The target is a thioredoxin family protein from Gammaproteobacteria.

Target sequence: MKTYKKIFCLLLAVFSCNAFSFSEQPYNQGYSPERDPFSDFELAVKDAQKNNTTVLLILGGDWCIWCHKLSSFMKKEDSVRERWDETFTTMKVNVSEENYNDEFLSYLPEPQGYPFFVMINVEREIVGKKDTGGLESMWGGYSVSEFNQFIERWSDYNNSVIE

Starting binder: MTLLEKVKIYFPIDYQTVSEESQKRIKELEQKIEEVSEEIKQNRGNKKLKFRLRALLQEYAQNKGEVERSIKRMEFINTVVNSL

The two are predicted to dock like this:
């Protein structure tokens, strides 16, 4: 009984570690030069189909200060992050000297700067793009108000394509 | 005037706030910007090279302390890249 309980708890811990891996979105863990964005995009589309969301690509990299400001903003602003996650399946695309992802980017609109958003529906159509400079606050950092308006527009889009 | 000379005018160095590590990175970026600029001259219209140049110019501006609102920075970067 004790031995089986220990083994069972270890197996559950192993399965929990594996389930933890399933619960994470590997394509949204950071800007990773070694990831294949074509494969990641297919995973993101499947998740967007399941969740009735739009795929949102964030083009950026670890060199990008405003990319870090965006991550920190989403970490801090729970209400914005929750509405964001209900609206988008987010995928990060690395753009750095280690790997510029030239072929994948060639299918996308040219970014004015980084971070840059590209919105793609579950039918793999590009349905929008956004320079994130337009989401900045006059006081520095990103604006809750601008993000709430942006999220609302895309939440409306998601509802319109259901109807 | 060379592309790099224009870039240096728009993003002047603030030595009071630029770390020794950032100064080293700036010199690396200057070389990379020149290399990509020359490659673009030989392959005009290459969209992929412009994506790279935009990333290099943004990182350059950041290392020189340009971390505030993006509008003016992006206007210059767009003007430079679109003129190539």
């Amino acid at each position: 009984m004790k031995t089986y309980k220990k083994i069972f708890c270890l197996l559950l811990a192993v399965f929990s570690c594996n389930a933890f891996s399933f619960s994470e979105q590997p394509y949204n863990q950071g800007y990773s030069p070694e990831r294949d964005p074509f494969s990641d995009f297919e995973l993101a589309v499947k998740d967007a189909q399941k969740n009735n969301t739009t795929v949102l690509l964030i083009l950026g990299g670890d060199w990008c200060i405003w990319c870090h400001k965006l991550s920190s903003f989403m970490k801090k602003e729970d209400s914005v992050r929750e509405r964001w996650d209900e609206t988008f399946t987010t995928m990060k695309v690395n753009v750095s000297e280690e790997n510029y992802n030239d072929e994948f980017l060639s299918y996308l609109p040219e970014p004015q700067g980084y971070p840059f958003f590209v919105m793609i529906n579950v039918e793999r159509e590009i349905v929008g793009k956004k320079d994130t400079g337009g989401l900045e606050s006059m006081w520095g950092g990103y604006s809750v108000s601008e993000f709430n308006q942006f999220i609302e527009r895309w939440s409306d889009y998601n509802n319109s394509v259901i109807e | 005037m060379t592309l790099l000379e224009k870039v240096k005018i728009y993003f002047p160095i603030d030595y009071q706030t630029v770390s020794e590590e950032s100064q080293k990175r700036i010199k690396e970026l200057e070389q990379k910007i020149e290399e990509v600029s020359e490659e673009i001259k030989q392959n005009r219209g290459n969209k992929k090279l412009k994506f790279r140049l935009r990333a290099l110019l943004q990182e350059y501006a950041q290392n020189k302390g340009e971390v505030e609102r993006s509008i003016k920075r992006m206007e210059f970067i767009n003007t430079v890249v679109n003129s190539l």

Every structure and binding outcome here comes from computation, and none has been measured.

Binder Q23 has no steady target contact, while binder R69 forms a salt bridge with target E136 and rests on M138. How should the Q23->K + R69->D variant rank against the starting design? Above it in predicted binding, so it becomes the current lead. Neither new residue holds a contact, and binder R54 and S70 each lose a hydrogen bond, so the contacts leave the gain unexplained.

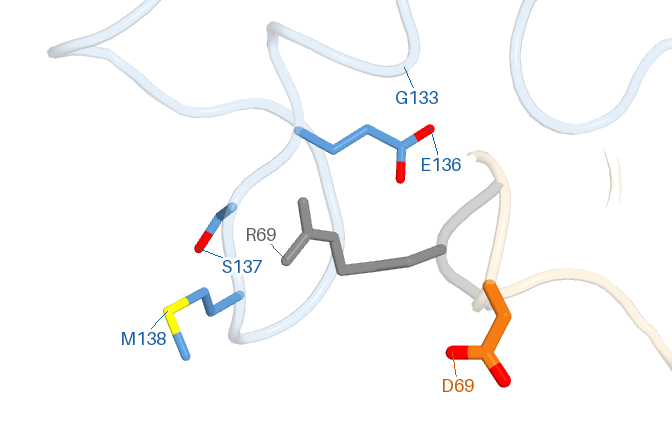
R69->D near target E136 and M138, with the old side chain gray, the new one orange and target residues blue. Throughout, dashed lines are the polar contacts of just the one model drawn; the discussion ignores those that don't recur across predictions.

Binder R25 pairs with target E97, and binder Q62 lies against target I65, hydrogen-bonding to the backbone of W63 and I65. If we introduce R25->M + Q62->A, does predicted binding go down? Yes, sharply. No reliable complex emerges, perhaps because neither replacement can make those polar contacts.

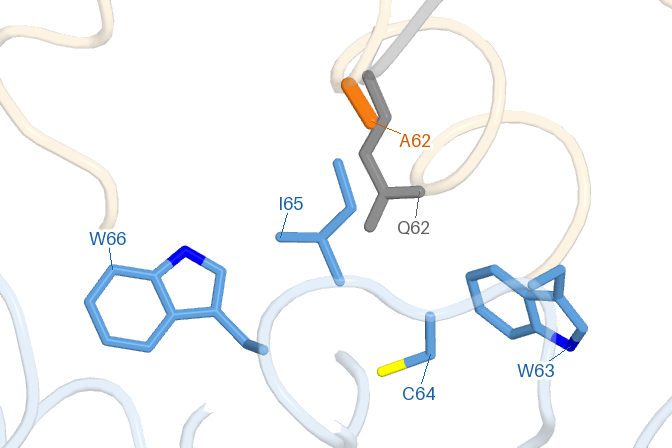
Q62->A beside target W63 and I65, overlaid on the earlier pose.

Binder R52 leans on target Y100 and pairs with D102. Is predicted binding lower or higher after R25->I + R52->Y, which also replaces the partner of target E97? Much lower. The binder's placement becomes uncertain, plausibly because two acidic target residues lose their positive partners.

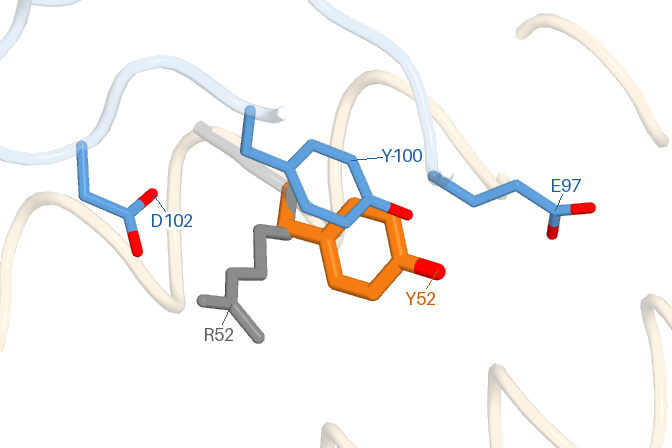
R52->Y near target Y100 and D102, overlaid on the earlier pose.

Binder F51 nestles against target L105 and P109 through P111, its backbone hydrogen-bonded to Y114, while binder A55 touches target W63 and Y114. Would R25->Y + F51->K + A55->R, again altering the partner of target E97, bind more weakly than the current lead, or more strongly? Far more weakly, the prediction says. The binder shifts: Y25 meets target D62 and H68, R55 reaches target Y100 and D102, and K51 finds no steady partner. Arginine may be too large for alanine's spot.

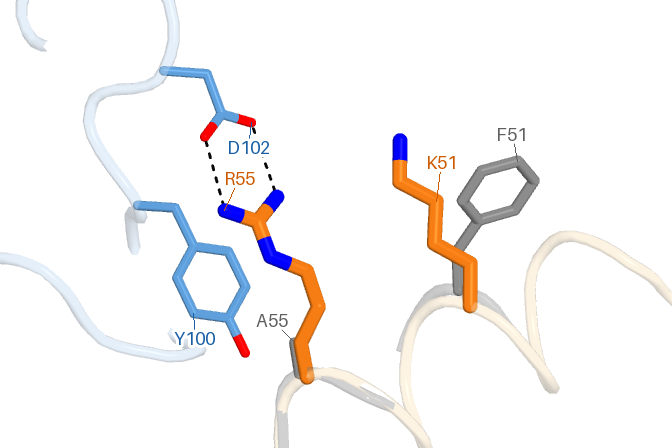
F51->K + A55->R with target Y100 and D102, the old binder overlaid on the new pose.

Does F51->V + R52->F + Q62->V, replacing the binder's contacts with target L105, D102 and I65, improve binding, or is it a liability? It is a major predicted liability, leaving no dependable pose. Shrinking a hydrophobic side chain, removing a charge and giving up hydrogen bonds could each contribute.

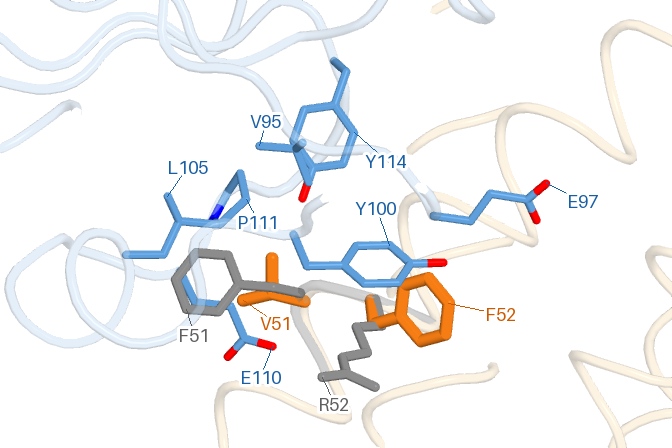
F51->V + R52->F near target Y100, L105 and Y114, overlaid on the earlier pose.

Binder E68 forms a salt bridge with target K69, as binder R25 does with target E97. Where should R25->K + E68->M rank against the current lead? Below it, as modelled. K25 only grazes target E97 and M68 has no steady contact; binder Q62 gains contact with target W63, but binder N78 leaves target Q112. Lysine keeps the charge yet may lack arginine's reach.

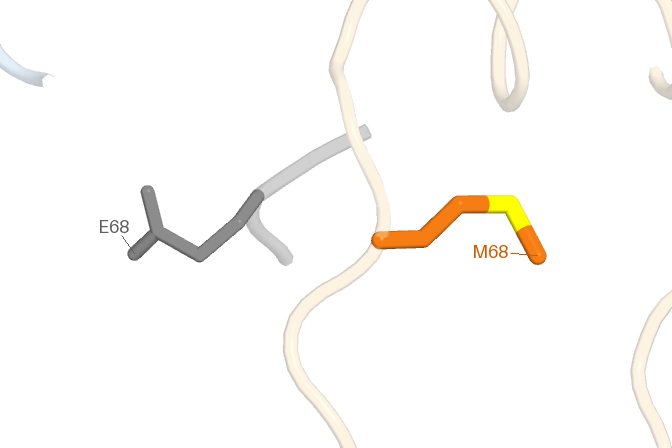
E68->M, the old binder overlaid on the new pose, with no target residue close enough to draw.

Binder K47 hydrogen-bonds to the backbone of target L108, and binder Q62 to that of target W63 and I65. If we make K47->P + Q62->H, does binding drop? Yes, steeply in the prediction, and no trustworthy pose remains. Proline cannot donate lysine's hydrogen bond and may disturb the binder's third helix.

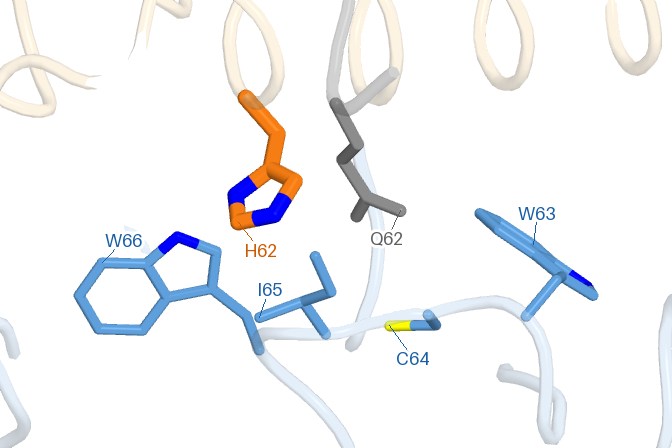
Q62->H beside target W63 and I65.

Binder K50 rests against target E110. Is computed binding lower or higher after K50->R + Q62->H, which revisits the contact with target W63 and I65? Lower. R50 gains a salt bridge with target E110, but H62 merely touches target I65. The missing backbone hydrogen bonds probably outweigh the new charge pair.

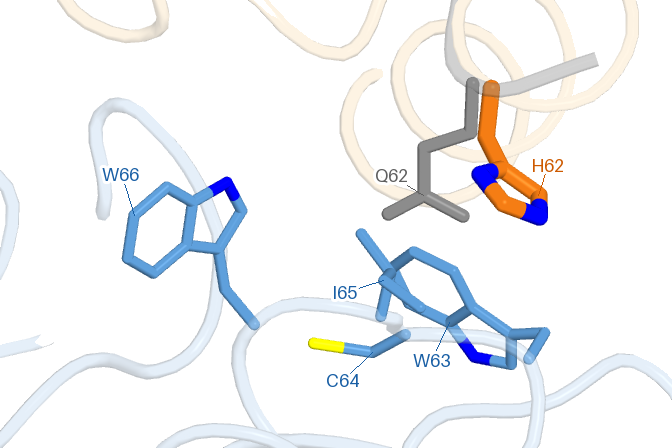
Q62->H next to target W63, C64, I65 and W66.

Binder K48 lies against target D102, and binder S70 hydrogen-bonds to target W66 and E136. Would K48->A + S70->A bind more weakly or more strongly? More strongly, by prediction, and it becomes the current lead. A48 still touches target D102, and A70 meets target G133. Binder F51 now also reaches target L59 and L108, and binder R54 regains its hydrogen bond to the target's Q112 backbone. Smaller side chains may let the binder settle closer, though neither mutation is tested alone.

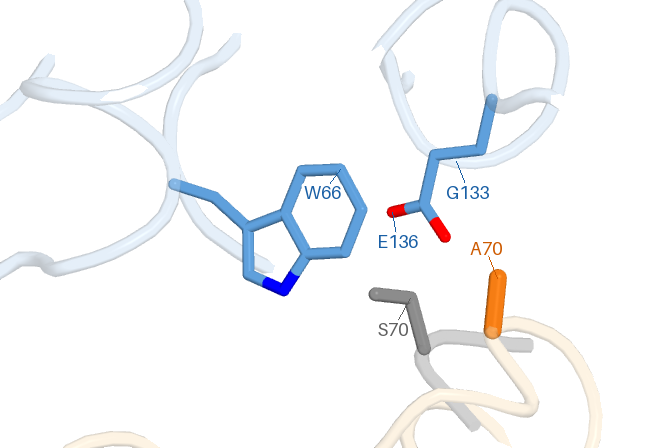
S70->A among target W66, G133 and E136.

Binder A55 sits against target W63 and Y114, binder E68 brushes target W66, K69 and E136, and binder N78 touches target Q112. Does A55->D + E68->Y + N78->K help or hurt? It is predicted to hurt badly, with no credible placement. Burying aspartate against aromatic rings is a likely cost.

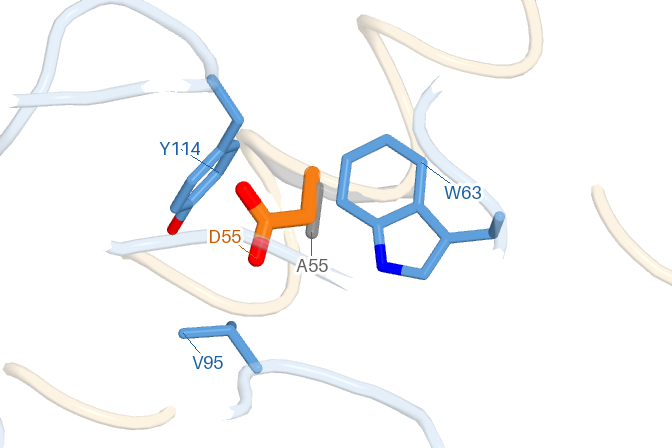
A55->D near target W63, V95 and Y114, overlaid on the earlier pose.

Binder Q58 lies across target W63 and Y114 and, like binder Q62, hydrogen-bonds to the target's backbone. How should Q58->S + Q62->N rank against the current lead? Far below it in predicted binding. S58 touches only target W63, N62 only target I65, and binder F51 loses part of its packing. Both replacements are polar but apparently too short to reach the backbone.

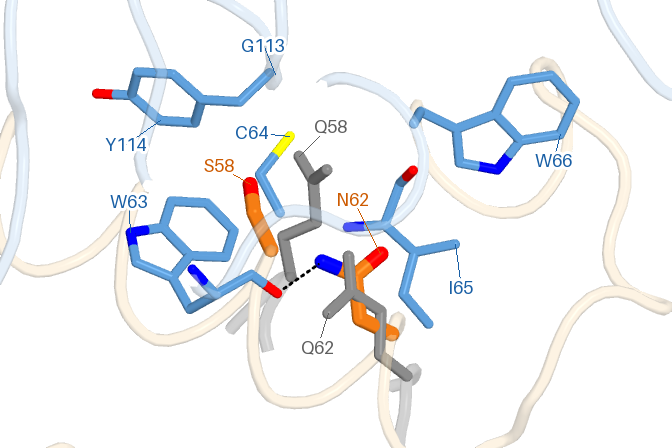
Q58->S + Q62->N near target W63, I65 and Y114.

Binder A48 touches target D102, and binder M74 rests on target Q112. With A48->Y + M74->E, does modelled binding go down? Yes, it drops. Y48 keeps that contact, but E74 just skims target D131 and G133, and binder F51 leaves target L108. Placing glutamate near an aspartate may cause repulsion.

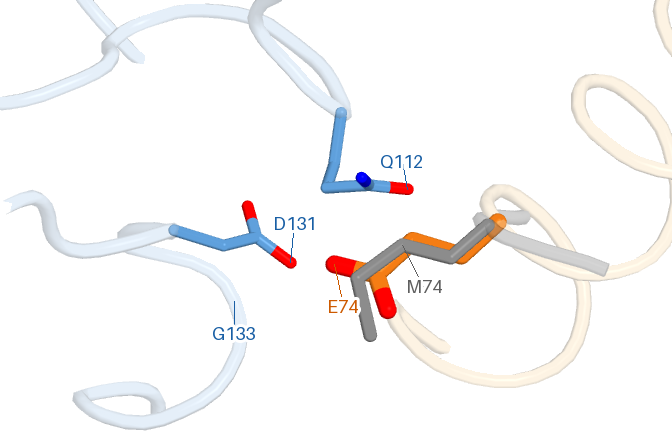
M74->E near target Q112, D131 and G133.

Binder L56 brushes target Y100, while binder R52 contacts both Y100 and D102 on the target. Is binding lower or higher after R52->K + L56->Q? Much lower, as computed, with the pose left uncertain. Charge alone may not replace arginine's flat, hydrogen-bonding tip, although losing leucine could also matter.

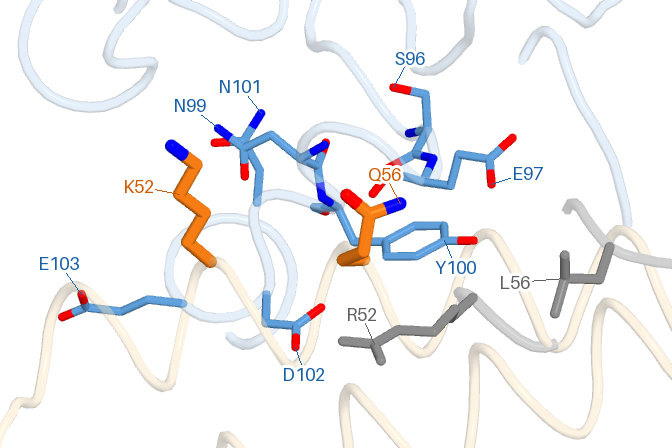
R52->K + L56->Q near target Y100 and D102, overlaid on the earlier pose.

Binder R54 pairs with target E110 and hydrogen-bonds to the backbone of P111 and Q112, while binder A55 faces target W63 and Y114. Would R54->P + A55->P bind more weakly or more strongly? Far more weakly, most likely, given the prediction. P55 adds contacts with target V95 and Y100, but P54 loses arginine's bonds and binder F51 packs less widely. Consecutive prolines probably strain the helix.

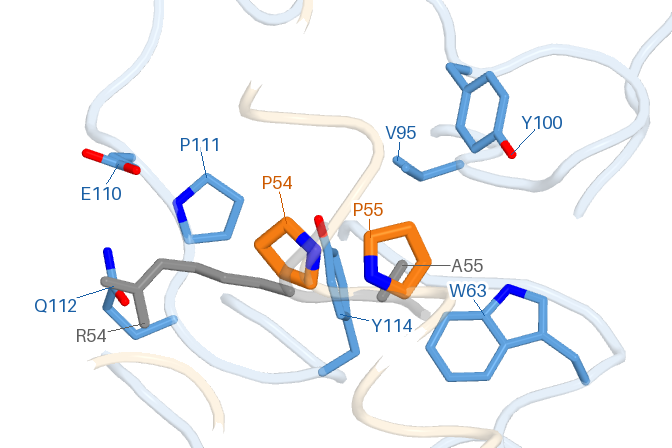
R54->P + A55->P near target W63, E110, P111 and Y114.

Binder F51 now spans target L59, L105 and L108 through P111, with binder A55 still on target W63 and Y114. Does F51->R + A55->T improve binding, or is it a liability? Neither; it is predicted to be roughly neutral, and the current lead stays. T55 keeps alanine's contacts. R51 retains some packing and pairs with target D102 and E110, while binder R54 loses E110. The new salt bridges may offset what is lost.

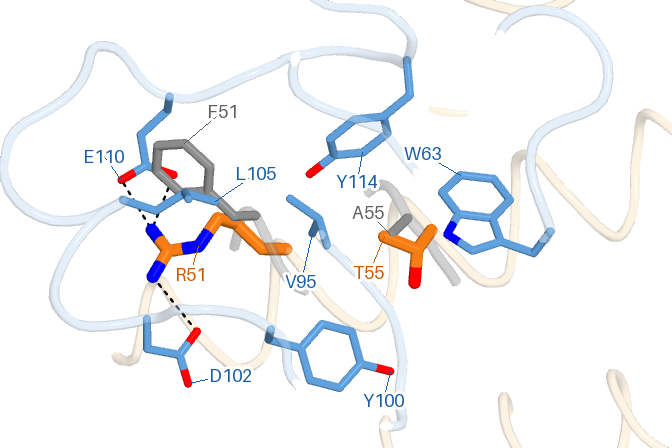
F51->R + A55->T among target W63, D102, L105, E110 and Y114.

Binder K50 touches target E110, and binder Q58 contacts target W63 and Y114. Where should K50->Q + Q58->W rank? Far below the current lead, in the prediction. W58 keeps its hydrogen bond to the target's Y114 backbone and adds G113, but Q50 hardly reaches target E110, and binder F51 and R54 lose contacts. Tryptophan's bulk may wedge the helix away.

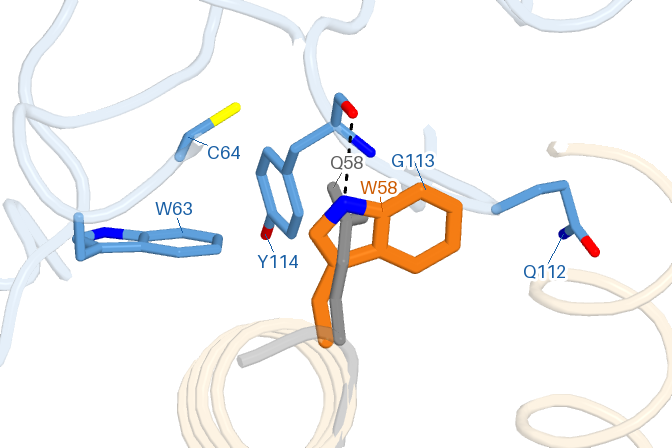
Q58->W against target W63, G113 and Y114.

Binder R44 and D69 lie in loops and K64 in the third helix, all without steady target contacts. If we introduce R44->P + K64->A + D69->R, does predicted binding go down? No, it goes up, making this variant the current lead. The new residues hold no contacts either, so the cause is unclear; proline might stiffen its loop.

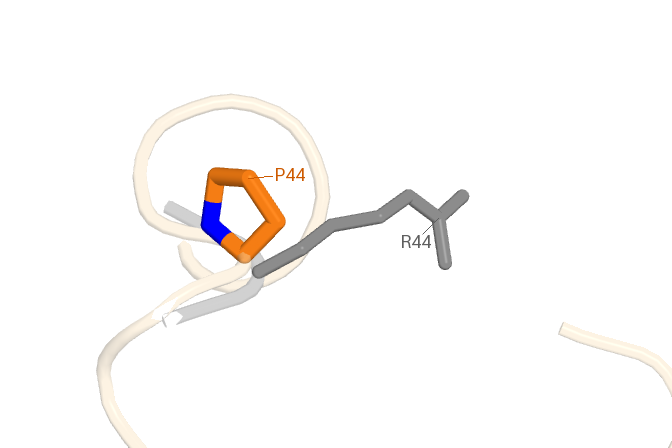
R44->P, with no target residue close enough to draw.

This variant is the best overall, with a confidently modelled interface and predicted binding far above the start. It carries Q23->K + R44->P + K48->A + K64->A + S70->A, with position 69 back to arginine.

Final binder: MTLLEKVKIYFPIDYQTVSEESKKRIKELEQKIEEVSEEIKQNPGNKALKFRLRALLQEYAQNAGEVERAIKRMEFINTVVNSL

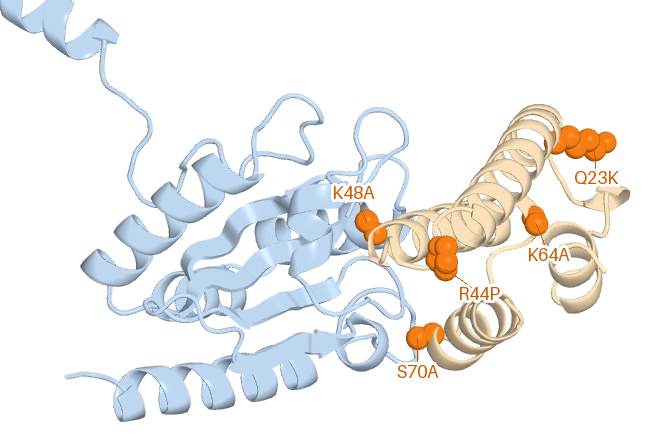
The final complex, with the target pale blue, the binder pale orange and side chains that differ from the start as orange spheres.

What, then, does this target want? The predictions favor a binder helix laid across its W63, Y114 and L105 to Q112 stretch. On the binder, that means phenylalanine at 51 and a small, uncharged residue at 55, although arginine and threonine are tolerated there together. Glutamines at 58 and 62 reach the target's backbone, and arginines at 25, 52 and 54 meet target E97, D102 and E110. Alanines suit binder positions 48 and 70, with methionine at 74.

Because the mutations came in groups, individual blame is tentative. Still, the predictions disfavor prolines in the binder's third helix, charge at 55, acid at 74, resizing either glutamine, and replacing those three arginines, even with lysine at 25 or 52.